# A two-helix minibinder on a VapC toxin

The binder covers a largely nonpolar stretch of helices and loops, edged with acidic residues, on a type II toxin-antitoxin system VapC family toxin from Alphaproteobacteria.

Target sequence: MYFDGTTLITLLADPDRAAAALVGAHRRFTSPLAVIEVLAARPDAGVTEFLDAQGIELRDMPPAHRLVEFAQAEGGADVGRLLHGACAAYYEAEVFVLPPQV

Starting binder, 64 residues: MAALIASLIPGATEQANGLAAEARRKAEGGENSKKIRRQLRRQAKRFIRETIEPLEEELEEVLS

Here is the predicted structure of the unmutated complex.
Amino acid sequence: MYFDGTTLITLLADPDRAAAALVGAHRRFTSPLAVIEVLAARPDAGVTEFLDAQGIELRDMPPAHRLVEFAQAEGGADVGRLLHGACAAYYEAEVFVLPPQV
Amino acid sequence: MAALIASLIPGATEQANGLAAEARRKAEGGENSKKIRRQLRRQAKRFIRETIEPLEEELEEVLS
């Protein structure tokens, strides 16, 4: 399961929701891009500590040529969406979708 | 996808890997002071403004 930056920011802001939402998530990982997005949005949050506590692995960005290939196949101008999608695809993982609030 | 995108993405990935690794090293070394967190935030915001946003602008120009 790949966690993008928006998801990490939301989970950091709501620990009870995070605990409930992660119960069924396995093989959890994220990327440097997501960490950067958290650092920009939540500078006082312990993103590294959160990843360790939740068992979310930090993996490297895919090789650049694989990102280019993904962007060419998917298209669109939303670079964040393209790069997060490329991360999930490279590691052959599904993107974690946070369940809607009650 | 334009050749411009292919030329910009390698730099972006190297910068992203480096910044996240620095953040992890600082946290693991116990160097998680306000000064370090502020520096990391500044670097993260600069990366988004100077790397990600220009890529989006170029893509919109090519696709429009």

All structures and binding effects here are computed rather than measured, and may be mistaken.

Target residues are always labelled as such, and all others belong to the binder. Helix 1 runs from target V68 and A64 past target M61 toward target T48. Helix 2 returns over target A40 and I36 to target V79. Each variant is made from, and compared with, the current lead, initially the starting binder.

## Helix 1 and the target's M61 loop

A2M/T13V is expected to help. M2 reaches target Q72, where alanine had no stable partner. V13 keeps threonine's contact with target M61 and adds target A64, plausibly because a methyl suits this nonpolar patch better than a hydroxyl. Either edit could be responsible, and both enter the current lead.

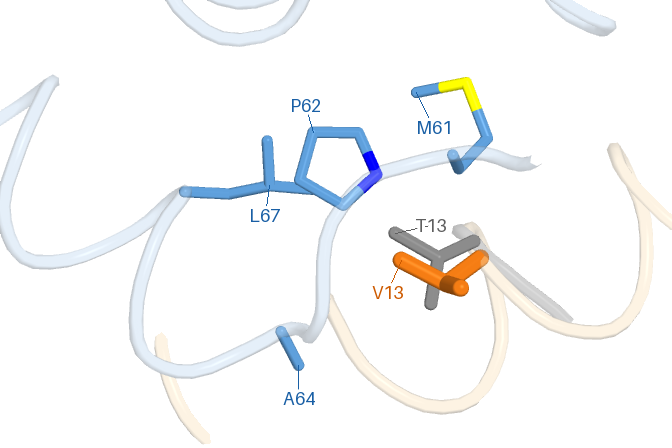
T13V beside target M61 and A64, with the old side chain gray, the new one orange and target residues blue. In every panel, a dashed line is a polar contact in that particular model; the text goes by what most predictions agree on, which may be fewer bonds.

M2A/N17Y/R24L/Q43Y leaves predicted binding about level. The binder shifts position, and the newly engaged Y43 lies against target V35, I36, T48 and L58. The other edits give up contacts with target Q72, M61 and L58, including N17's hydrogen bond to the target M61 backbone. Gains and losses may cancel, and the current lead stays.

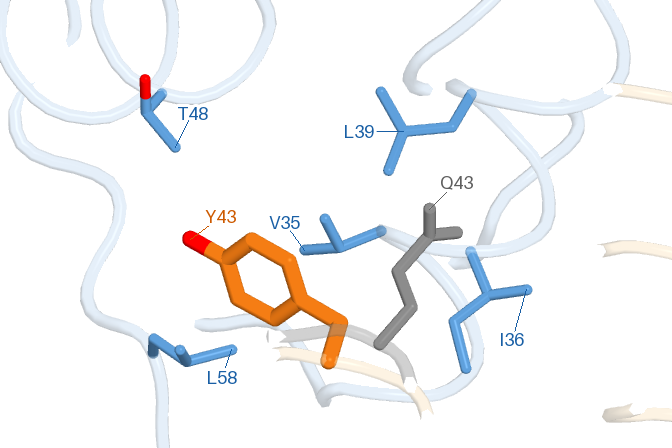
Q43Y near target V35, I36, T48 and L58, with the old binder laid onto the new pose.

N17H/L63V is a predicted loss. Histidine keeps the backbone hydrogen bond and adds target P32 and D60, but V13 loses target A64. At the binder's tip, V63 leaves target G76 and only grazes target A77. Added contacts at one site evidently guarantee little, and the pair is dropped.

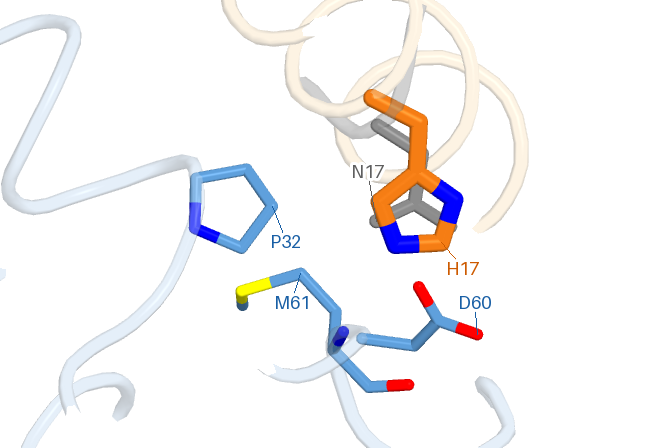
N17H beside target P32, D60 and M61.

M2A/N17R/A23V is strongly disfavored by the calculation. The binder cannot be placed reliably, so new contacts are unknown. The edits remove the methionine at target Q72 and the asparagine at target M61, and enlarge an alanine lying near target L39 and T48. Crowding is one possible cause.

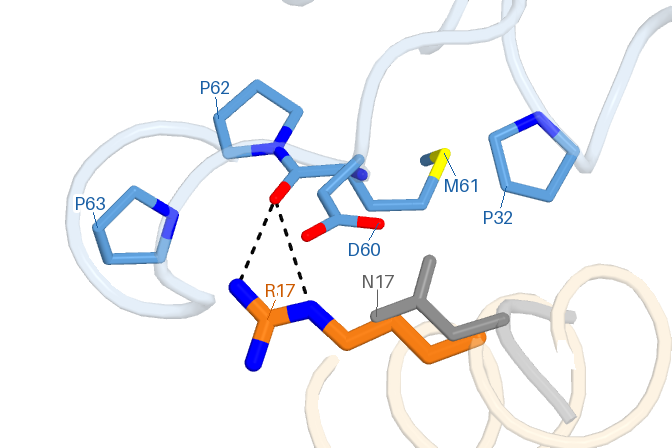
N17R with target P32, D60, M61 and P62.

## The central patch around target I36 and its flanks

I48F/L63N is predicted to boost binding. Isoleucine touched only target I36, whereas the phenyl ring spreads across target L33, I36, E37 and A40. N63 stays against target G76 and adds a hydrogen bond to its backbone, which leucine cannot make. Both changes plausibly contribute, although K45 loosens its contact with target A40. This becomes the current lead.

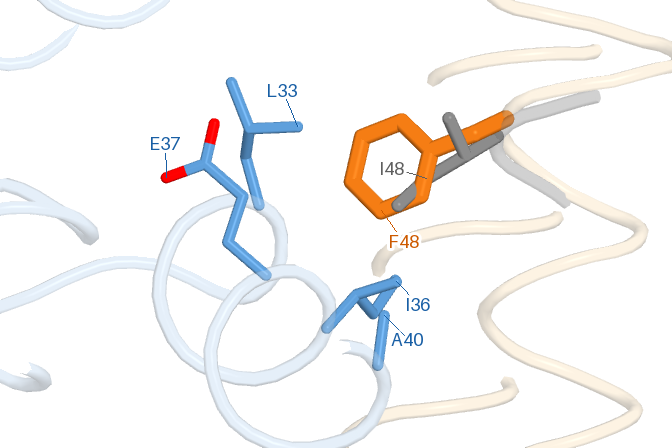
I48F against target L33, I36, E37 and A40.

M2H/F48H is expected to hurt. Neither histidine finds a lasting partner, so position 2 loses target Q72 and position 48 loses the patch around target I36. A smaller, more polar ring seems a poor substitute for phenylalanine, though the two effects cannot be separated.

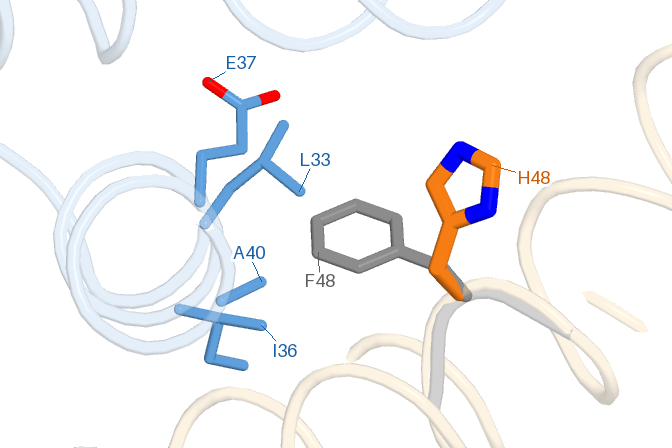
F48H with target L33, I36, E37 and A40.

A16L/A23V/R41K/N63L brings a large predicted loss, with no dependable binding geometry. Both alanines lay close to the target and may lack room to grow. The variant also replaces R41 and N63, which hydrogen-bonded to the backbone at target A40 and G76, respectively.

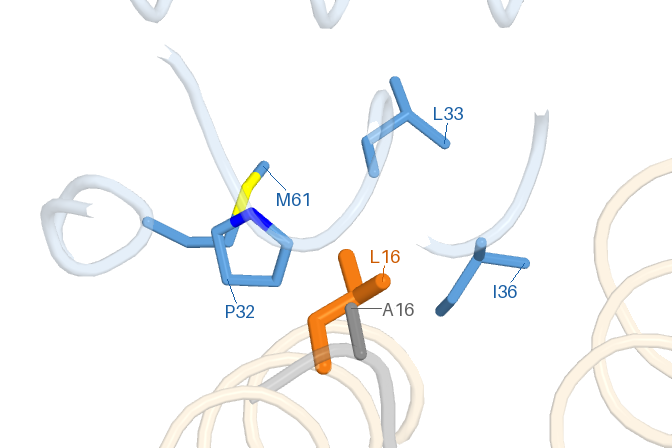
A16L near target P32, L33, I36 and M61.

The A20L/L55K/E56R/L59V variant is expected to be a much weaker binder, and its placement is uncertain. A20 sat against target P32 and V35, where leucine may not fit. The other three residues surrounded target V79, whose nonpolar side chain probably prefers leucine to lysine.

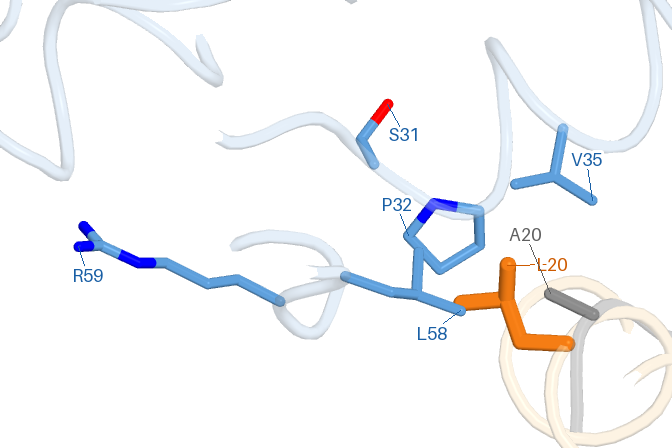
A20L near target P32, V35 and L58, with the variant laid onto the earlier pose.

R41W/K45I is predicted to diminish binding sharply. No trustworthy complex emerges. R41 hydrogen-bonded to the target A40 backbone and leaned on target P43, while K45 only brushed target A40. Exchanging the flexible arginine for a bulky indole is therefore the likelier problem.

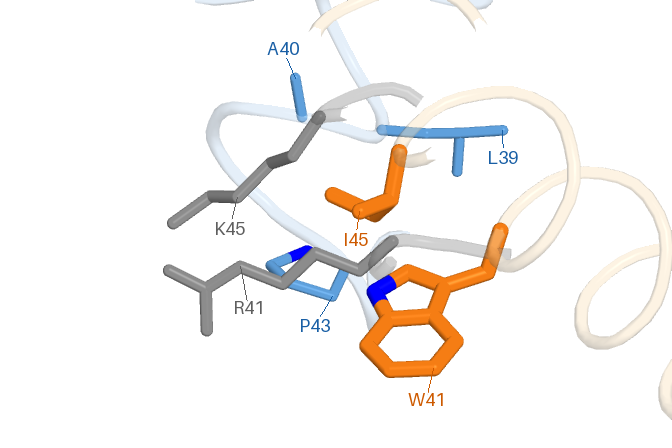
R41W/K45I beside target L39, A40 and P43.

M2T/I9W/Q15F/N17W is heavily disfavored by the calculation, which settles on no clear arrangement. I9 fitted against target A64, L67 and V68, Q15 skimmed target I36, and N17 bonded to target M61. Large aromatics may overfill these sites, and the methionine that reached target Q72 is gone too.

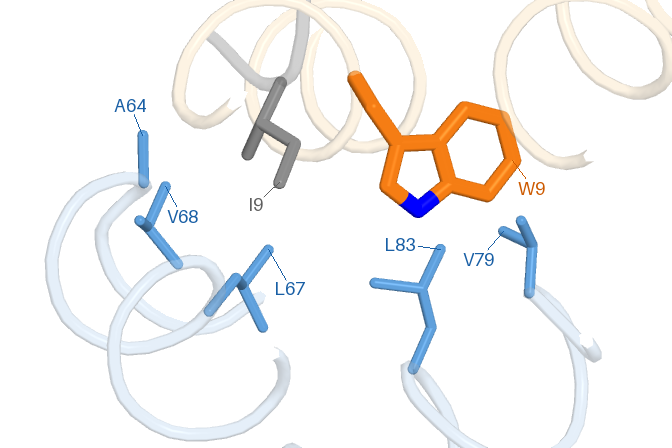
I9W near target A64, L67 and V68, with the variant laid onto the earlier pose.

P10S/A16G/T51L/E61R yields a predicted gain and becomes the current lead. S10 touches target A64 more lightly than proline did, G16 still skims target P32 and I36, and positions 51 and 61 remain unengaged. Elsewhere, N17 gains target D60 and E56 loses its unfavorable proximity to target D78, while A6 and A44 lose target V68 and I36, respectively. Glycine may let the helix settle differently, but the contacts give no clear explanation.

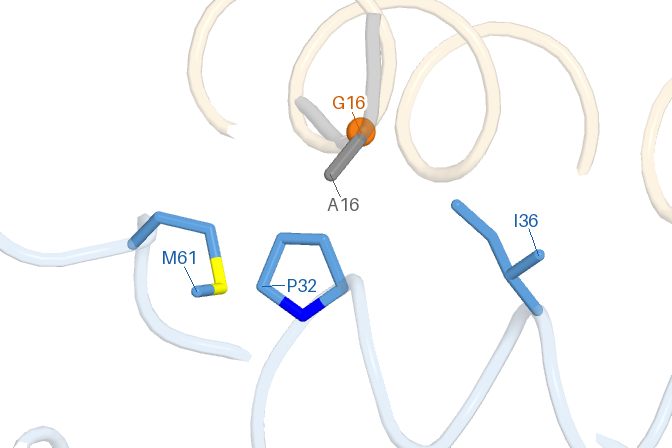
A16G beside target P32, I36 and M61.

With N17Y/R24E/F48W/N63H, predicted binding falls steeply. The binder sits differently, and none of the new side chains holds the target. Gone are the backbone hydrogen bonds to target M61 and G76, the phenyl ring's packing, and R24's salt bridge to target D52, an acid that glutamate would tend to repel.

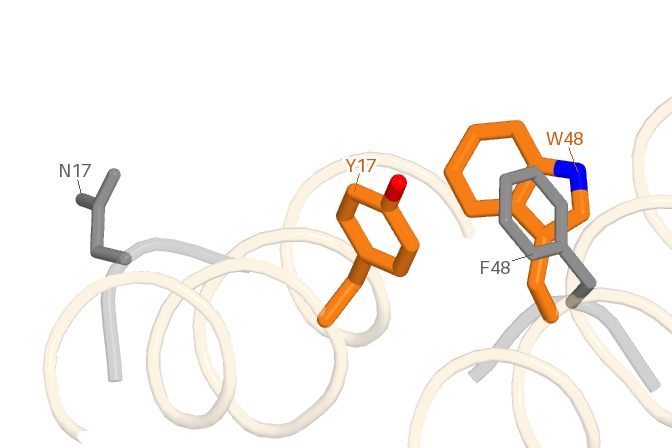
F48W and N17Y, with the old binder laid onto the new pose and no target residue close enough to draw.

## Around target A40 and the acidic rim

G29A/K45L/E57R is favored by the calculation and is carried forward. The contacts do not explain why: L45 brushes target A40 as lysine did, and the other positions stay off the interface. Alanine in place of glycine may stabilize the end of helix 1.

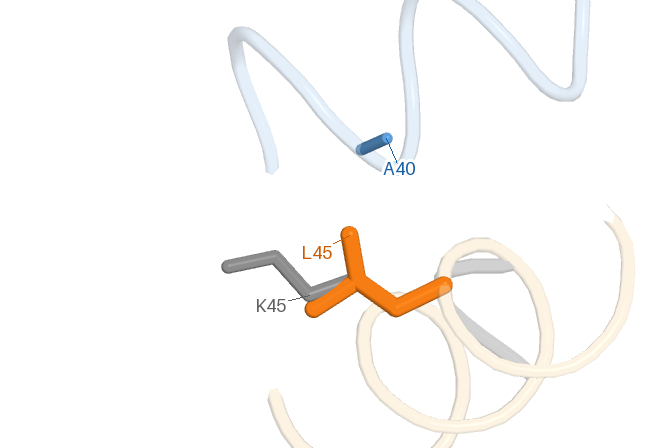
K45L beside target A40.

R37E/L45E/F47V/I52V is expected to hurt badly. Where arginine only skirted target P43 and D44, E37 hydrogen-bonds to the backbone of target G46, V47 and T48. E45 still grazes target A40. However, V47 loses target L33, V52 scarcely reaches target V79, and helix 1 trades contacts at target V35 and T48 for others at target L58 and D60. New polar contacts apparently fail to repay the lost nonpolar packing.

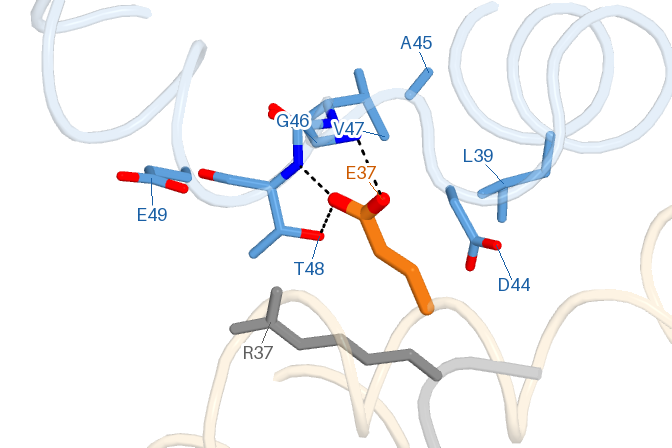
R37E near target D44, G46, V47 and T48, with the old binder laid onto the new pose.

For L19I/A23P/A44I/E56G, the predicted loss is large and the binder's position unresolved. Proline and glycine both tend to destabilize helices, and glycine removes a side chain that rested on target V79. Branched isoleucines may also fit poorly where L19 met target I36 and A44 met target L39 and A40.

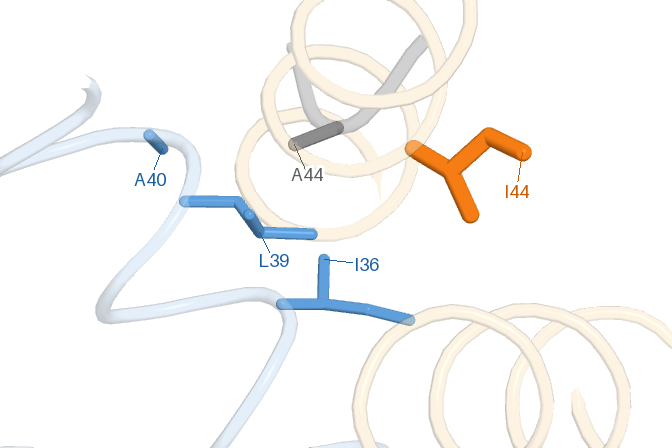
A44I near target I36, L39 and A40, with the variant laid onto the earlier pose.

A27F/R37K/R41N/E56M is predicted to diminish binding greatly, again without a reliable complex. Phenylalanine may be too large for A27's place against target T48, and asparagine too short to reproduce R41's bond to the target A40 backbone. Neither is tested alone.

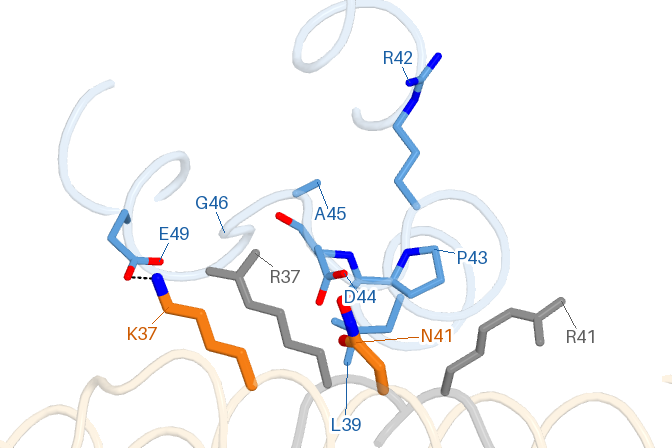
R41N and R37K near target L39, P43 and D44.

L19A/N32D is expected to make a far weaker binder. A19 still touches target I36 but offers much less nonpolar surface than leucine. D32 puts a negative charge beside target E49, which the neutral asparagine only grazed. Reduced burial and repulsion could both contribute.

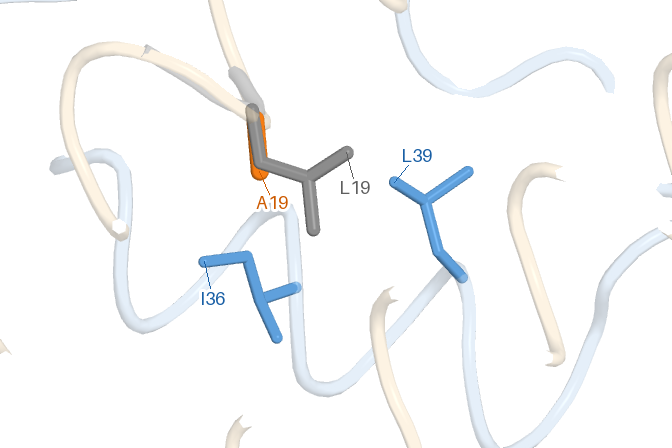
L19A beside target I36 and L39.

## The start of helix 1 and target L83

M1S/A12I/E14T/Q39E is a predicted gain and is kept. I12 reaches target L83, where alanine had no lasting contact, while F47 loses target L33. The other edited positions have no stable partner before or after. The new nonpolar pairing is the most visible explanation, though no variant isolates it.

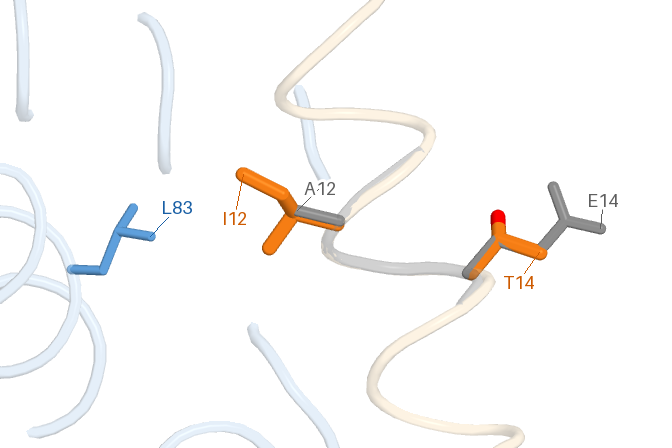
A12I/E14T with target L83.

## The whole interface

This last variant is the best overall and is expected to be a much stronger binder than the start. It combines A2M/T13V, I48F/L63N, P10S/A16G/T51L/E61R, G29A/K45L/E57R and M1S/A12I/E14T/Q39E.

Final binder: SMALIASLISGIVTQGNGLAAEARRKAEAGENSKKIRRELRRQALRFFRELIEPLERELERVNS

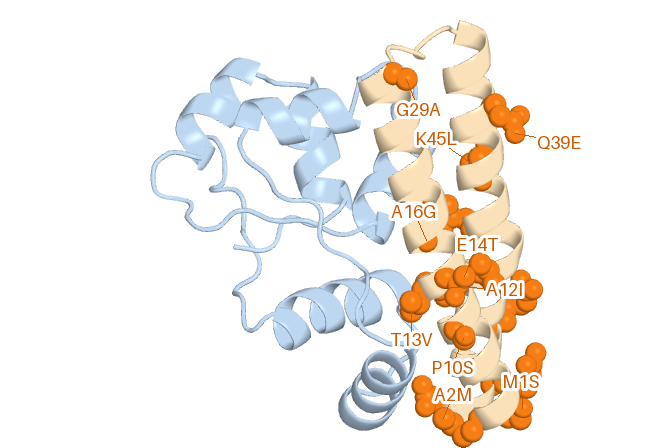
The final complex, with the target pale blue, the binder pale orange and side chains that differ from the start as orange spheres.

The predictions favor nonpolar coverage along both helices. I9, I12 and V13 cover target M61, A64, L67, V68 and L83, with M2 reaching target Q72. L19, F47 and F48 surround target I36, while I52, L55 and L59 cover target V79 and A77. Polar side chains are favored where they meet exposed backbone: N17 at target M61, R41 at target A40 and N63 at target G76. R37 supplies a positive partner for target D44.

Because edits come in groups, the cautions are inferences. The predictions favor keeping positions 16, 20, 23, 27 and 44 small, where the helices approach the target closely. They disfavor shrinking the nonpolar side chains around target I36, replacing F48 or R41, putting proline in mid-helix, and adding acids at positions 24, 32 or 37, along the target's acidic rim.